A Two-Helix Minibinder Against an Endonuclease Domain-Containing Protein from Hyphomicrobiales

The surface covered by the binder is built mainly from two helices of the target, an endonuclease domain-containing protein from Hyphomicrobiales, with nearby strands and loops at its edge. It is strongly charged: the target's N-terminal helix offers several arginines around an exposed phenylalanine, while its second helix and a neighbouring loop are rich in acids. The binder is a 73-residue minibinder with two helices. Its helix 1 runs along both regions, and its helix 2 rests mostly on the target's N-terminal helix.

Target sequence: MREADIFRTRRARELRQVDNDAERAFWSEVRGRRLSGYKFVRQEPIDRYFADFACREKKLVVELDESQHVNSAHDVRRDRVMTELGWNVLRFWSVDVLTERDAVLETLLSFLDRPSMRIVEASDVKYFPAFCFHDL

Starting design: METEKEKQRRRLLNRLEVAYLFFSKDLKWLRERFGDGGSSPEREEAREEVLEIIKDLFESSKKQIMERLEALQ

Here is the predicted structure of the unmutated complex.
Amino acid sequence: MREADIFRTRRARELRQVDNDAERAFWSEVRGRRLSGYKFVRQEPIDRYFADFACREKKLVVELDESQHVNSAHDVRRDRVMTELGWNVLRFWSVDVLTERDAVLETLLSFLDRPSMRIVEASDVKYFPAFCFHDL
Amino acid sequence: METEKEKQRRRLLNRLEVAYLFFSKDLKWLRERFGDGGSSPEREEAREEVLEIIKDLFESSKKQIMERLEALQ
């Protein structure tokens, strides 16, 4: 095995651990209605996909994402399918969940408390509102 | 109270700090694996290949973060 392959394998393992740690950290903050009484579930089945987290009452999906995959074609299609089925999709970076957790939760609460659906694009947060029938 | 733009900037700056920490950790791994590196031409070539990968990963991450910081202005 080439040394470059050994390095790449180690690095991929570390990134998987960051993602796993971020998922555990996020779940620890929202499970059991801890976040202002909102109920979250893990691995919500939506069409052919499994959303990382979902609040069914608000039709809000929360996805934890690696920055290297921003704007991938797969993510765009996944988000489109979910929004067409009536889900609002909010994406946070896994690193932000680990290092800026309070800010992530404040942002999440601002979307949970919103009565309206609107597009909010930010350099470090993506929100995709559910399809609104009124737009037709 | 912190504005949404201020929160986004702080998250991006933290991401940049994490990119530097990964770079430092990758360089430490390289040093531990290769020692002084010059034991044979074959080992030195392998070390340089890994080092170039480490540099490319860091520069790519840094570039993406800096571009997003600039767009935030």

Every structure and every change in binding described here is a computed prediction, not a measurement. The starting design serves as the first current lead, and each design is compared with the lead at that point.

1. The first design carries the replacement R10K, in helix 1 of the binder. Here is the takeaway for R10K: predicted binding holds steady, and the current lead stays as it is. In the lead, binder Arg10 forms a salt bridge with target Glu100; Lys10 keeps the positive charge but makes no lasting contact. Elsewhere, binder Gln64 gains a hydrogen bond to target His69, while binder Glu49 loses its contact with target Ala4. The retained charge may be part of why the loss is tolerated.

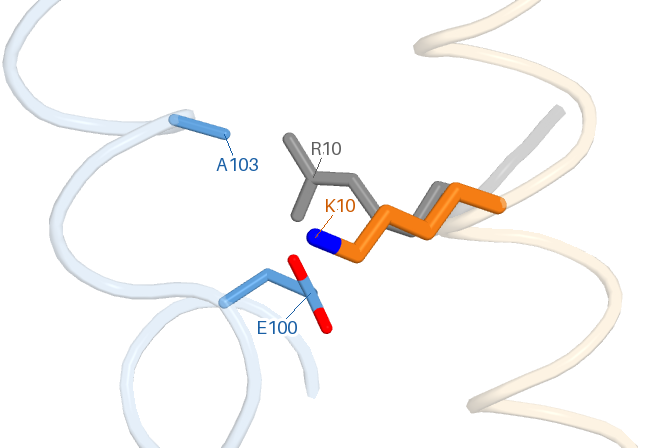
Close-up of R10K, with the old side chain in gray, the new one in orange, and target residues Glu100 and Ala103 in blue. These views use one predicted model apiece and draw its polar contacts as dashes; only those that persist from model to model count as bonds in the text.

2. The second design replaces the neighbouring helix 1 residue, R11M. The modelled interface with the target is plausibly more stable after R11M, which becomes the current lead. Binder Arg11 forms a salt bridge with target Asp124 and also lies against Asp96. Met11 gives up the salt bridge, keeps Asp96, and adds contacts with target Glu100 and Ala103. The gain plausibly reflects a nonpolar side chain finding a nonpolar partner in Ala103. Binder Arg68 loses its contact with target Ser123.

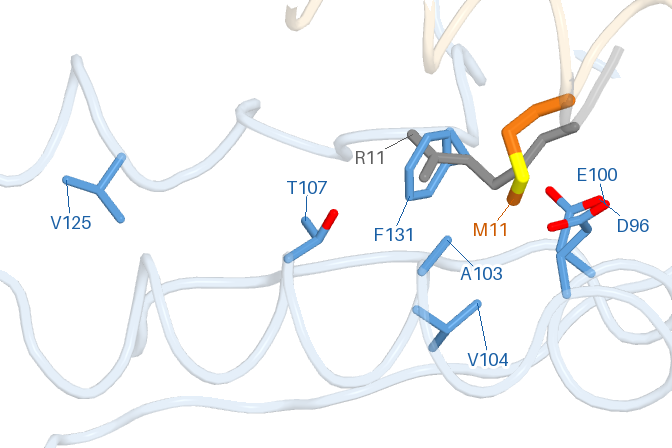
Close-up of R11M with target residues Asp96, Glu100, Ala103, Val104, Thr107, Val125 and Phe131.

3. The third design carries I54E, in helix 2 of the binder. As a variant of the current lead, I54E is predicted to be a weaker binder of the target, and it is not carried forward. Binder Ile54 sits against target Phe7, and Glu54 still touches that ring. A charged side chain is probably a poorer partner than a greasy one for this aromatic surface. Binder Met11 gains a contact with target Asp124, but Glu49 loses Ala4 and Ile53 loses Arg8.

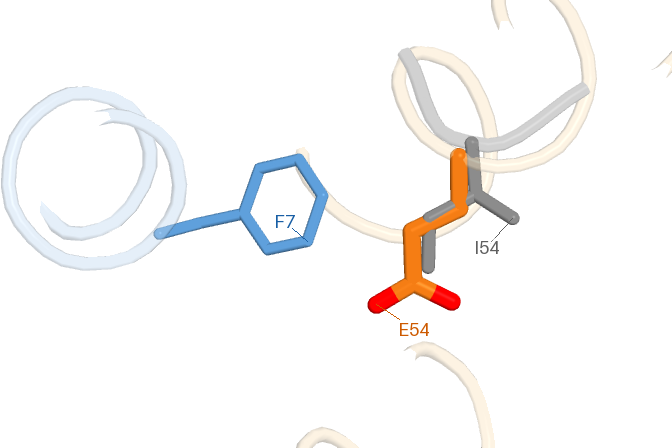
Close-up of I54E with target residue Phe7.

4. The fourth design returns to position 10 with R10A. The replacement is predicted to be unfavorable for binding, and the lead is kept. The salt bridge from binder Arg10 to target Glu100 disappears, and Ala10 only grazes that residue. Losing the positive charge beside an acid is the likely cost. New contacts from binder Met11 to target Asp124 and from Leu12 to Ser123 do not make up for it, and binder Glu4 now lies near Asp124, a like charge.

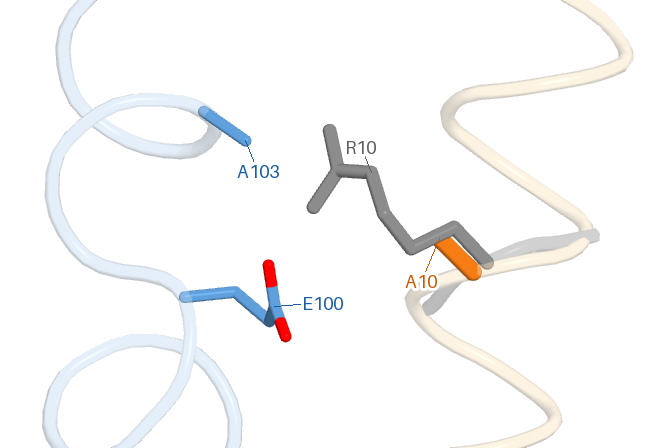
Close-up of R10A with target residues Glu100 and Ala103.

5. The fifth design carries R33Q, towards the end of helix 1. Predicted affinity of the binder for the target, with the current lead as reference, is maintained, and the lead does not change. Binder Arg33 forms a salt bridge with target Glu3 and lies against Ile6; Gln33 has no lasting contact with either. Binder Arg43 also loses its salt bridge with Glu3. Binder Lys7 exchanges target Glu106 for Asp124, so its charge remains paired. Nothing in these contacts clearly accounts for the even result.

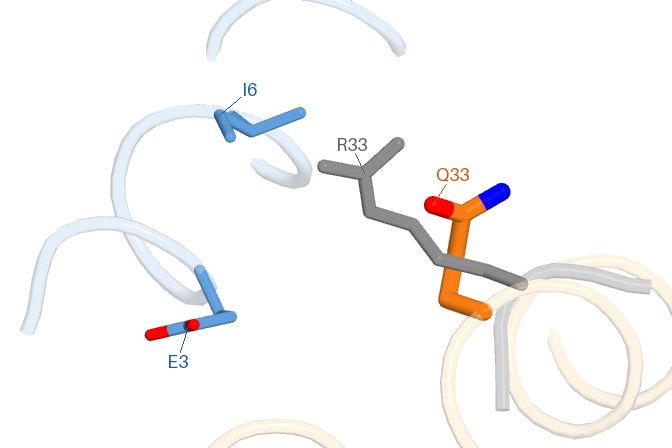
Close-up of R33Q with target residues Glu3 and Ile6.

6. The sixth design carries D26G, in the middle of helix 1. The takeaway for D26G is that predicted binding deteriorates sharply; the lead stands. In the lead, binder Asp26 forms salt bridges with target Arg10 and Arg11 and touches Phe7, although target Glu14 is a like charge nearby. With Gly26, the model no longer places the binder reliably, so there are no new contacts to read. Removing the negative charge that faces two arginines is a plausible cause.

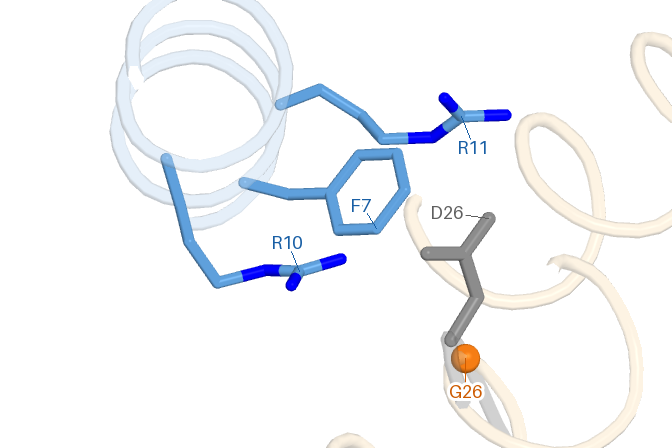
Close-up of D26G, the variant laid onto the earlier design's pose, with target residues Phe7, Arg10 and Arg11.

7. The seventh design tests D26M at the same position. The predicted interface with the target is plausibly far less stable after D26M, and the lead is retained. The salt bridges of binder Asp26 to target Arg10 and Arg11 are again at stake, and again the binding pose is too uncertain to interpret. Met26 restores bulk that glycine lacks but no charge, which suggests that size alone does not replace the acid.

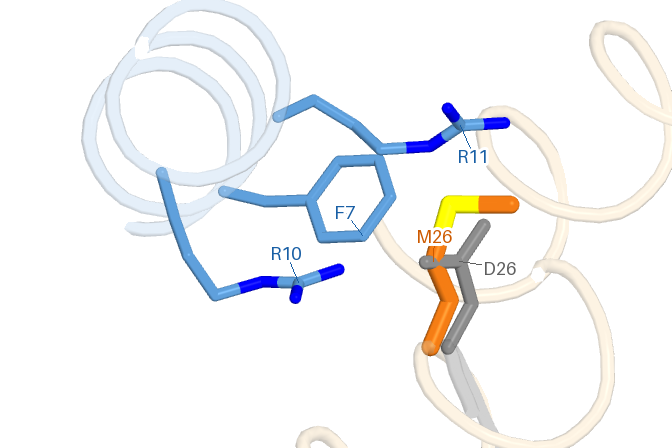
Close-up of D26M, the variant laid onto the earlier design's pose, with target residues Phe7, Arg10 and Arg11.

8. The eighth design carries V18I, in helix 1. As a variant of the current lead, V18I is predicted to be an equally effective binder of the target, and the lead is unchanged. Binder Val18 rests against target Val95, and Ile18 does the same. The two side chains are both nonpolar and differ little in size, in keeping with the level outcome.

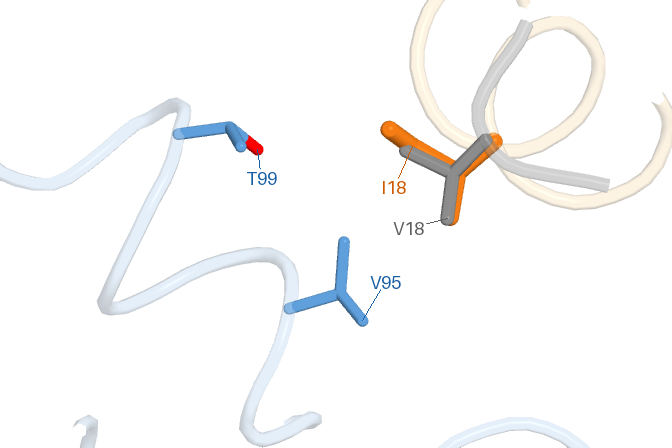
Close-up of V18I with target residues Val95 and Thr99.

9. The ninth design carries R15I, also in helix 1. R15I is predicted to be unfavorable for binding and is set aside. Binder Arg15 lies against target Trp93 and forms a salt bridge with Asp96. Ile15 still touches both residues but cannot pair with the acid's charge, a likely reason for the loss. Binder Asn14 gains a hydrogen bond to Asp96 and a contact with target Glu100, while Glu49 loses Ala4.

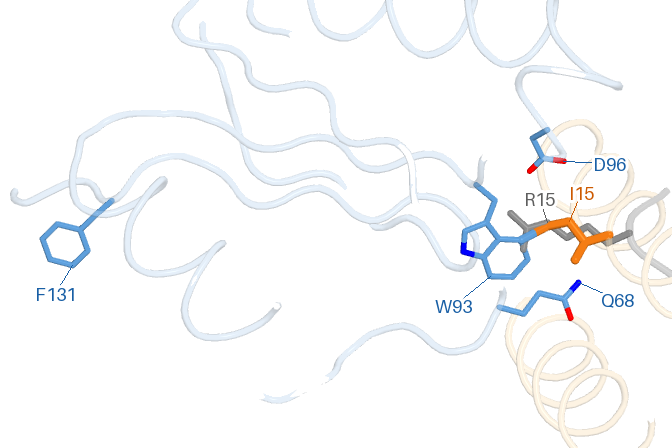
Close-up of R15I with target residues Gln68, Trp93, Asp96 and Phe131.

10. The tenth design combines R10K with A19L, both in helix 1. Predicted affinity for the target decreases relative to the current lead, which is kept. Binder Lys10 touches target Glu100 without the salt bridge that Arg10 makes. Ala19 has no lasting contact, and Leu19 merely brushes target Gln68. Binder Glu49 and Ile53 lose contacts with target Ala4 and Arg8. R10K alone was neutral, but on the earlier lead with Arg11, so the loss cannot be assigned to either replacement.

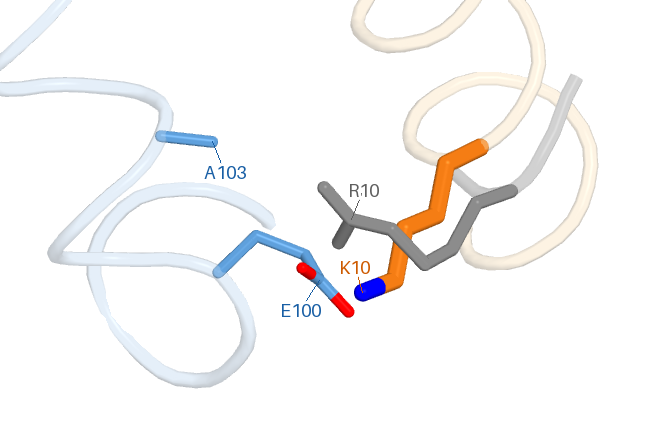
Close-up of R10K, from the design that also carries A19L, with target residues Glu100 and Ala103.

11. The eleventh design pairs Q8R in helix 1 with L57E in helix 2. The takeaway for this pair is that predicted binding improves, and the design becomes the current lead. Binder Gln8 has no lasting contact, whereas Arg8 forms a salt bridge with target Asp124. Leu57 lies against target Phe7; Glu57 instead forms a salt bridge with Arg11. Binder Met11 and Leu12 also gain contacts with target Asp124 and Ser123, and Asn14 shifts its hydrogen bond from Thr99 to Glu100. Both replacements add an opposite-charge pair, which plausibly helps, but their shares are not separated.

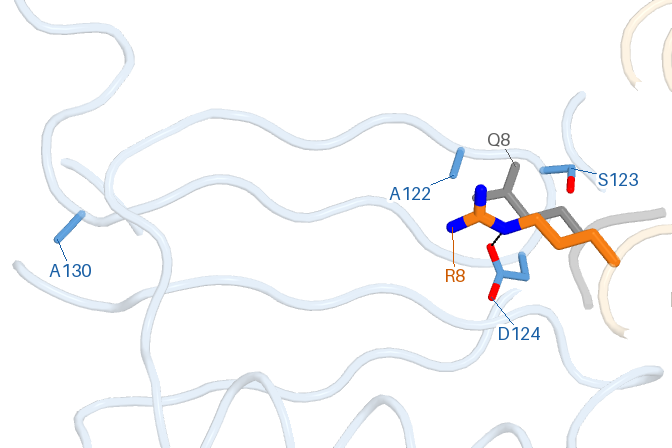
Close-up of Q8R with target residues Ala122, Ser123, Asp124 and Ala130.

12. The twelfth design joins L12V in helix 1 with R43Y in helix 2. The predicted interface is plausibly much less stable, and the lead stays in place. Binder Leu12 touches target Ser123, which the shorter Val12 hardly reaches. Arg43 forms a salt bridge with target Glu3, and Tyr43 makes no lasting contact. Binder Glu49 also loses its salt bridge with target Arg2. The lost charge pairs may contribute, though the two replacements are not tested apart.

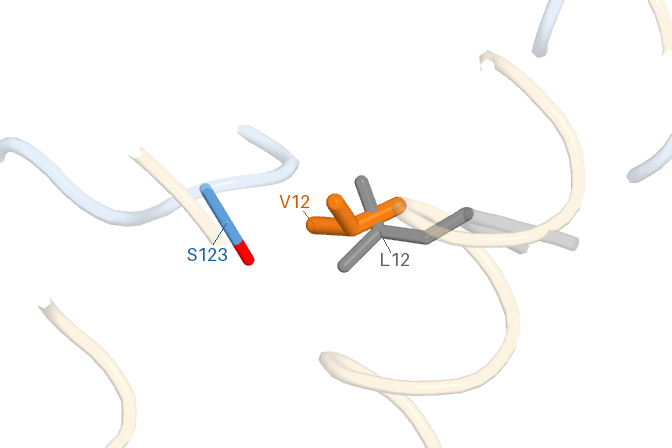
Close-up of L12V with target residue Ser123.

13. The thirteenth design carries N14S, in helix 1. As a variant of the current lead, N14S is predicted to be a stronger binder of the target, and it becomes the new lead. Binder Asn14 has a hydrogen bond to target Glu100; Ser14 keeps one and also lies against that residue. Binder Arg15 gains a contact with target Val95. A smaller polar side chain evidently suffices in the model, but these modest changes do not fully explain the gain.

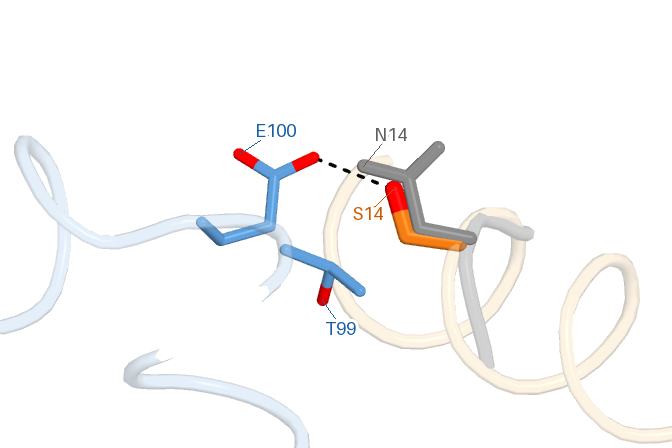
Close-up of N14S with target residues Thr99 and Glu100.

14. The fourteenth design combines D26R in helix 1 with E49F in helix 2. The pair is predicted to be highly unfavorable for binding, and the lead is kept. Binder Asp26 pairs with target Arg10 and Arg11, and binder Glu49 forms a salt bridge with target Arg2 and touches Ala4. The variant has no dependable modelled pose. Arg26 would set like charge against the target's arginines, a plausible problem, but the contribution of Phe49 remains unknown.

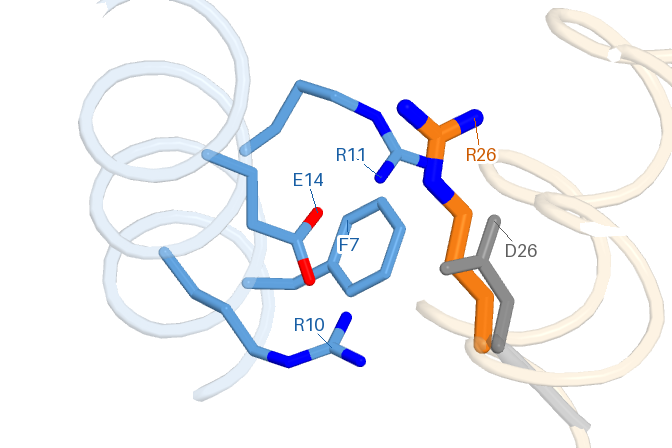
Close-up of D26R, the variant laid onto the earlier design's pose, with target residues Phe7, Arg10, Arg11 and Glu14.

15. The fifteenth design combines R33Y in helix 1 with E57K in helix 2. Predicted affinity for the target falls steeply against the current lead, which remains. Binder Arg33 pairs with target Glu3 and touches Ile6; Tyr33 only lies against Glu3. Glu57 forms a salt bridge with target Arg11, which Lys57 scarcely meets. Binder Arg43 loses its salt bridge with Glu3 as well. Lys57 offers like charge to Arg11, a possible cause, although the pair does not isolate it.

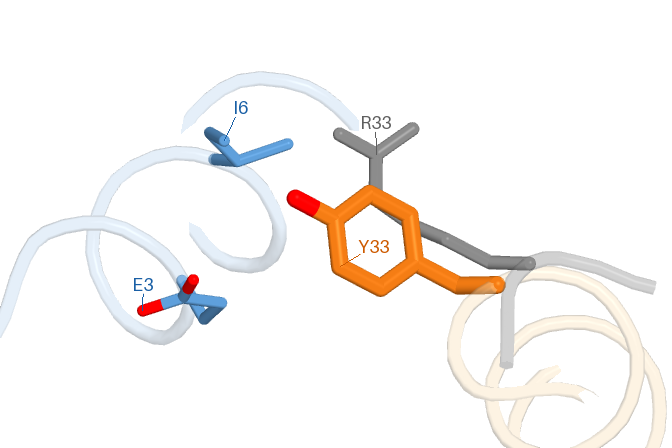
Close-up of R33Y with target residues Glu3 and Ile6.

16. The sixteenth design carries R10H and M11E, adjacent in helix 1. The takeaway for the pair is that predicted binding deteriorates severely, leaving the lead as it was. Binder Arg10 forms a salt bridge with target Glu100, and Met11 touches Asp96, Glu100, Ala103 and Asp124. No trustworthy pose emerges for the variant. Glu11 would bring negative charge to an acidic surface, which may well be harmful, but the effect of His10 is not separated from it.

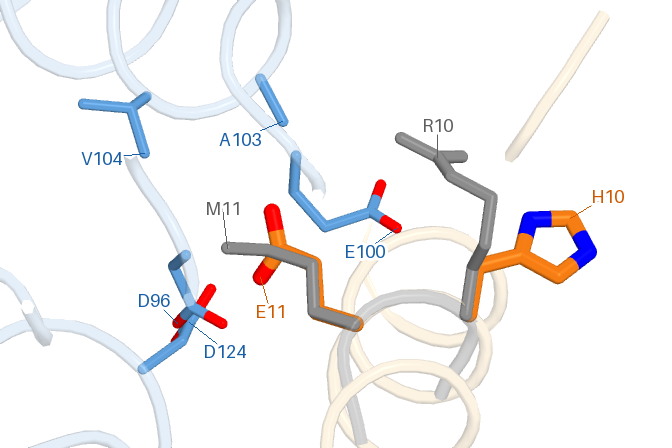
Close-up of R10H and M11E with target residues Asp96, Glu100, Ala103, Val104 and Asp124.

17. The seventeenth design carries D26I, in helix 1. The predicted interface with the target is plausibly far less stable after D26I, and the lead is not replaced. Binder Asp26 again stands to lose its salt bridges with target Arg10 and Arg11, and the model again gives no reliable placement. Like Gly26 and Met26, Ile26 has no charge to offer the arginines, the likeliest common cause.

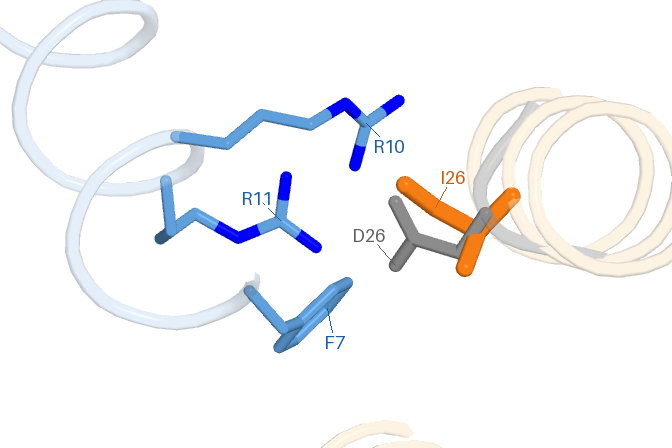
Close-up of D26I, the variant laid onto the earlier design's pose, with target residues Phe7, Arg10 and Arg11.

The overall best is therefore the design from the thirteenth paragraph, which carries R11M, Q8R, L57E and N14S. It is predicted to bind far better than the starting design.

Final design: METEKEKRRRMLLSRLEVAYLFFSKDLKWLRERFGDGGSSPEREEAREEVLEIIKDEFESSKKQIMERLEALQ

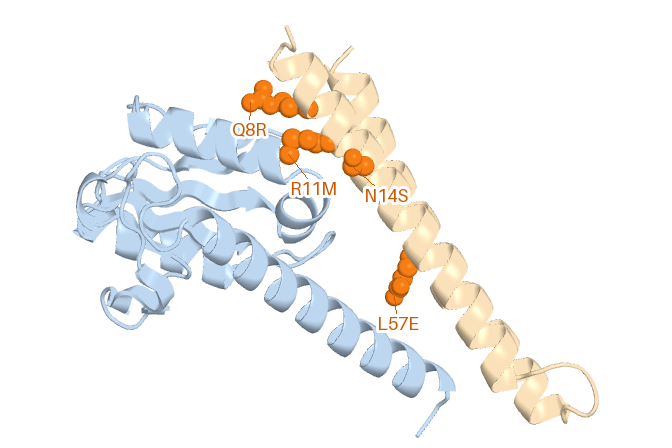
The whole final complex, with the target in pale blue, the binder in pale orange, and the side chains that differ from the start as orange spheres.

Taken together, the predictions favor a binder that answers each charged region of this target with the opposite charge. Against the target's arginines, position 26 needs an acid: all three uncharged replacements tested alone are predicted to fail badly. Glu57 may help in the same way, though it was only changed alongside other residues. Against target Asp96 and Glu100, Arg15 and a basic residue at position 10 are favored; lysine at 10 is neutral alone in the starting design, while alanine is worse. Arg8, facing Asp124, is promising but not isolated.

Charge is not the whole answer. Position 11 favors the nonpolar methionine despite its acidic neighbours, position 18 accepts either valine or isoleucine, and position 54 favors a nonpolar side chain against target Phe7. Position 14 favors a small polar serine. Arg33 tolerates glutamine, at least in the earlier lead. The predictions advise against removing the acid at 26, placing a charge at 54, or stripping the positive charge from 10 or 15. Like charges facing the target, such as lysine at 57 or glutamate at 11, are also best avoided, with the reservation that each was tested only in a pair.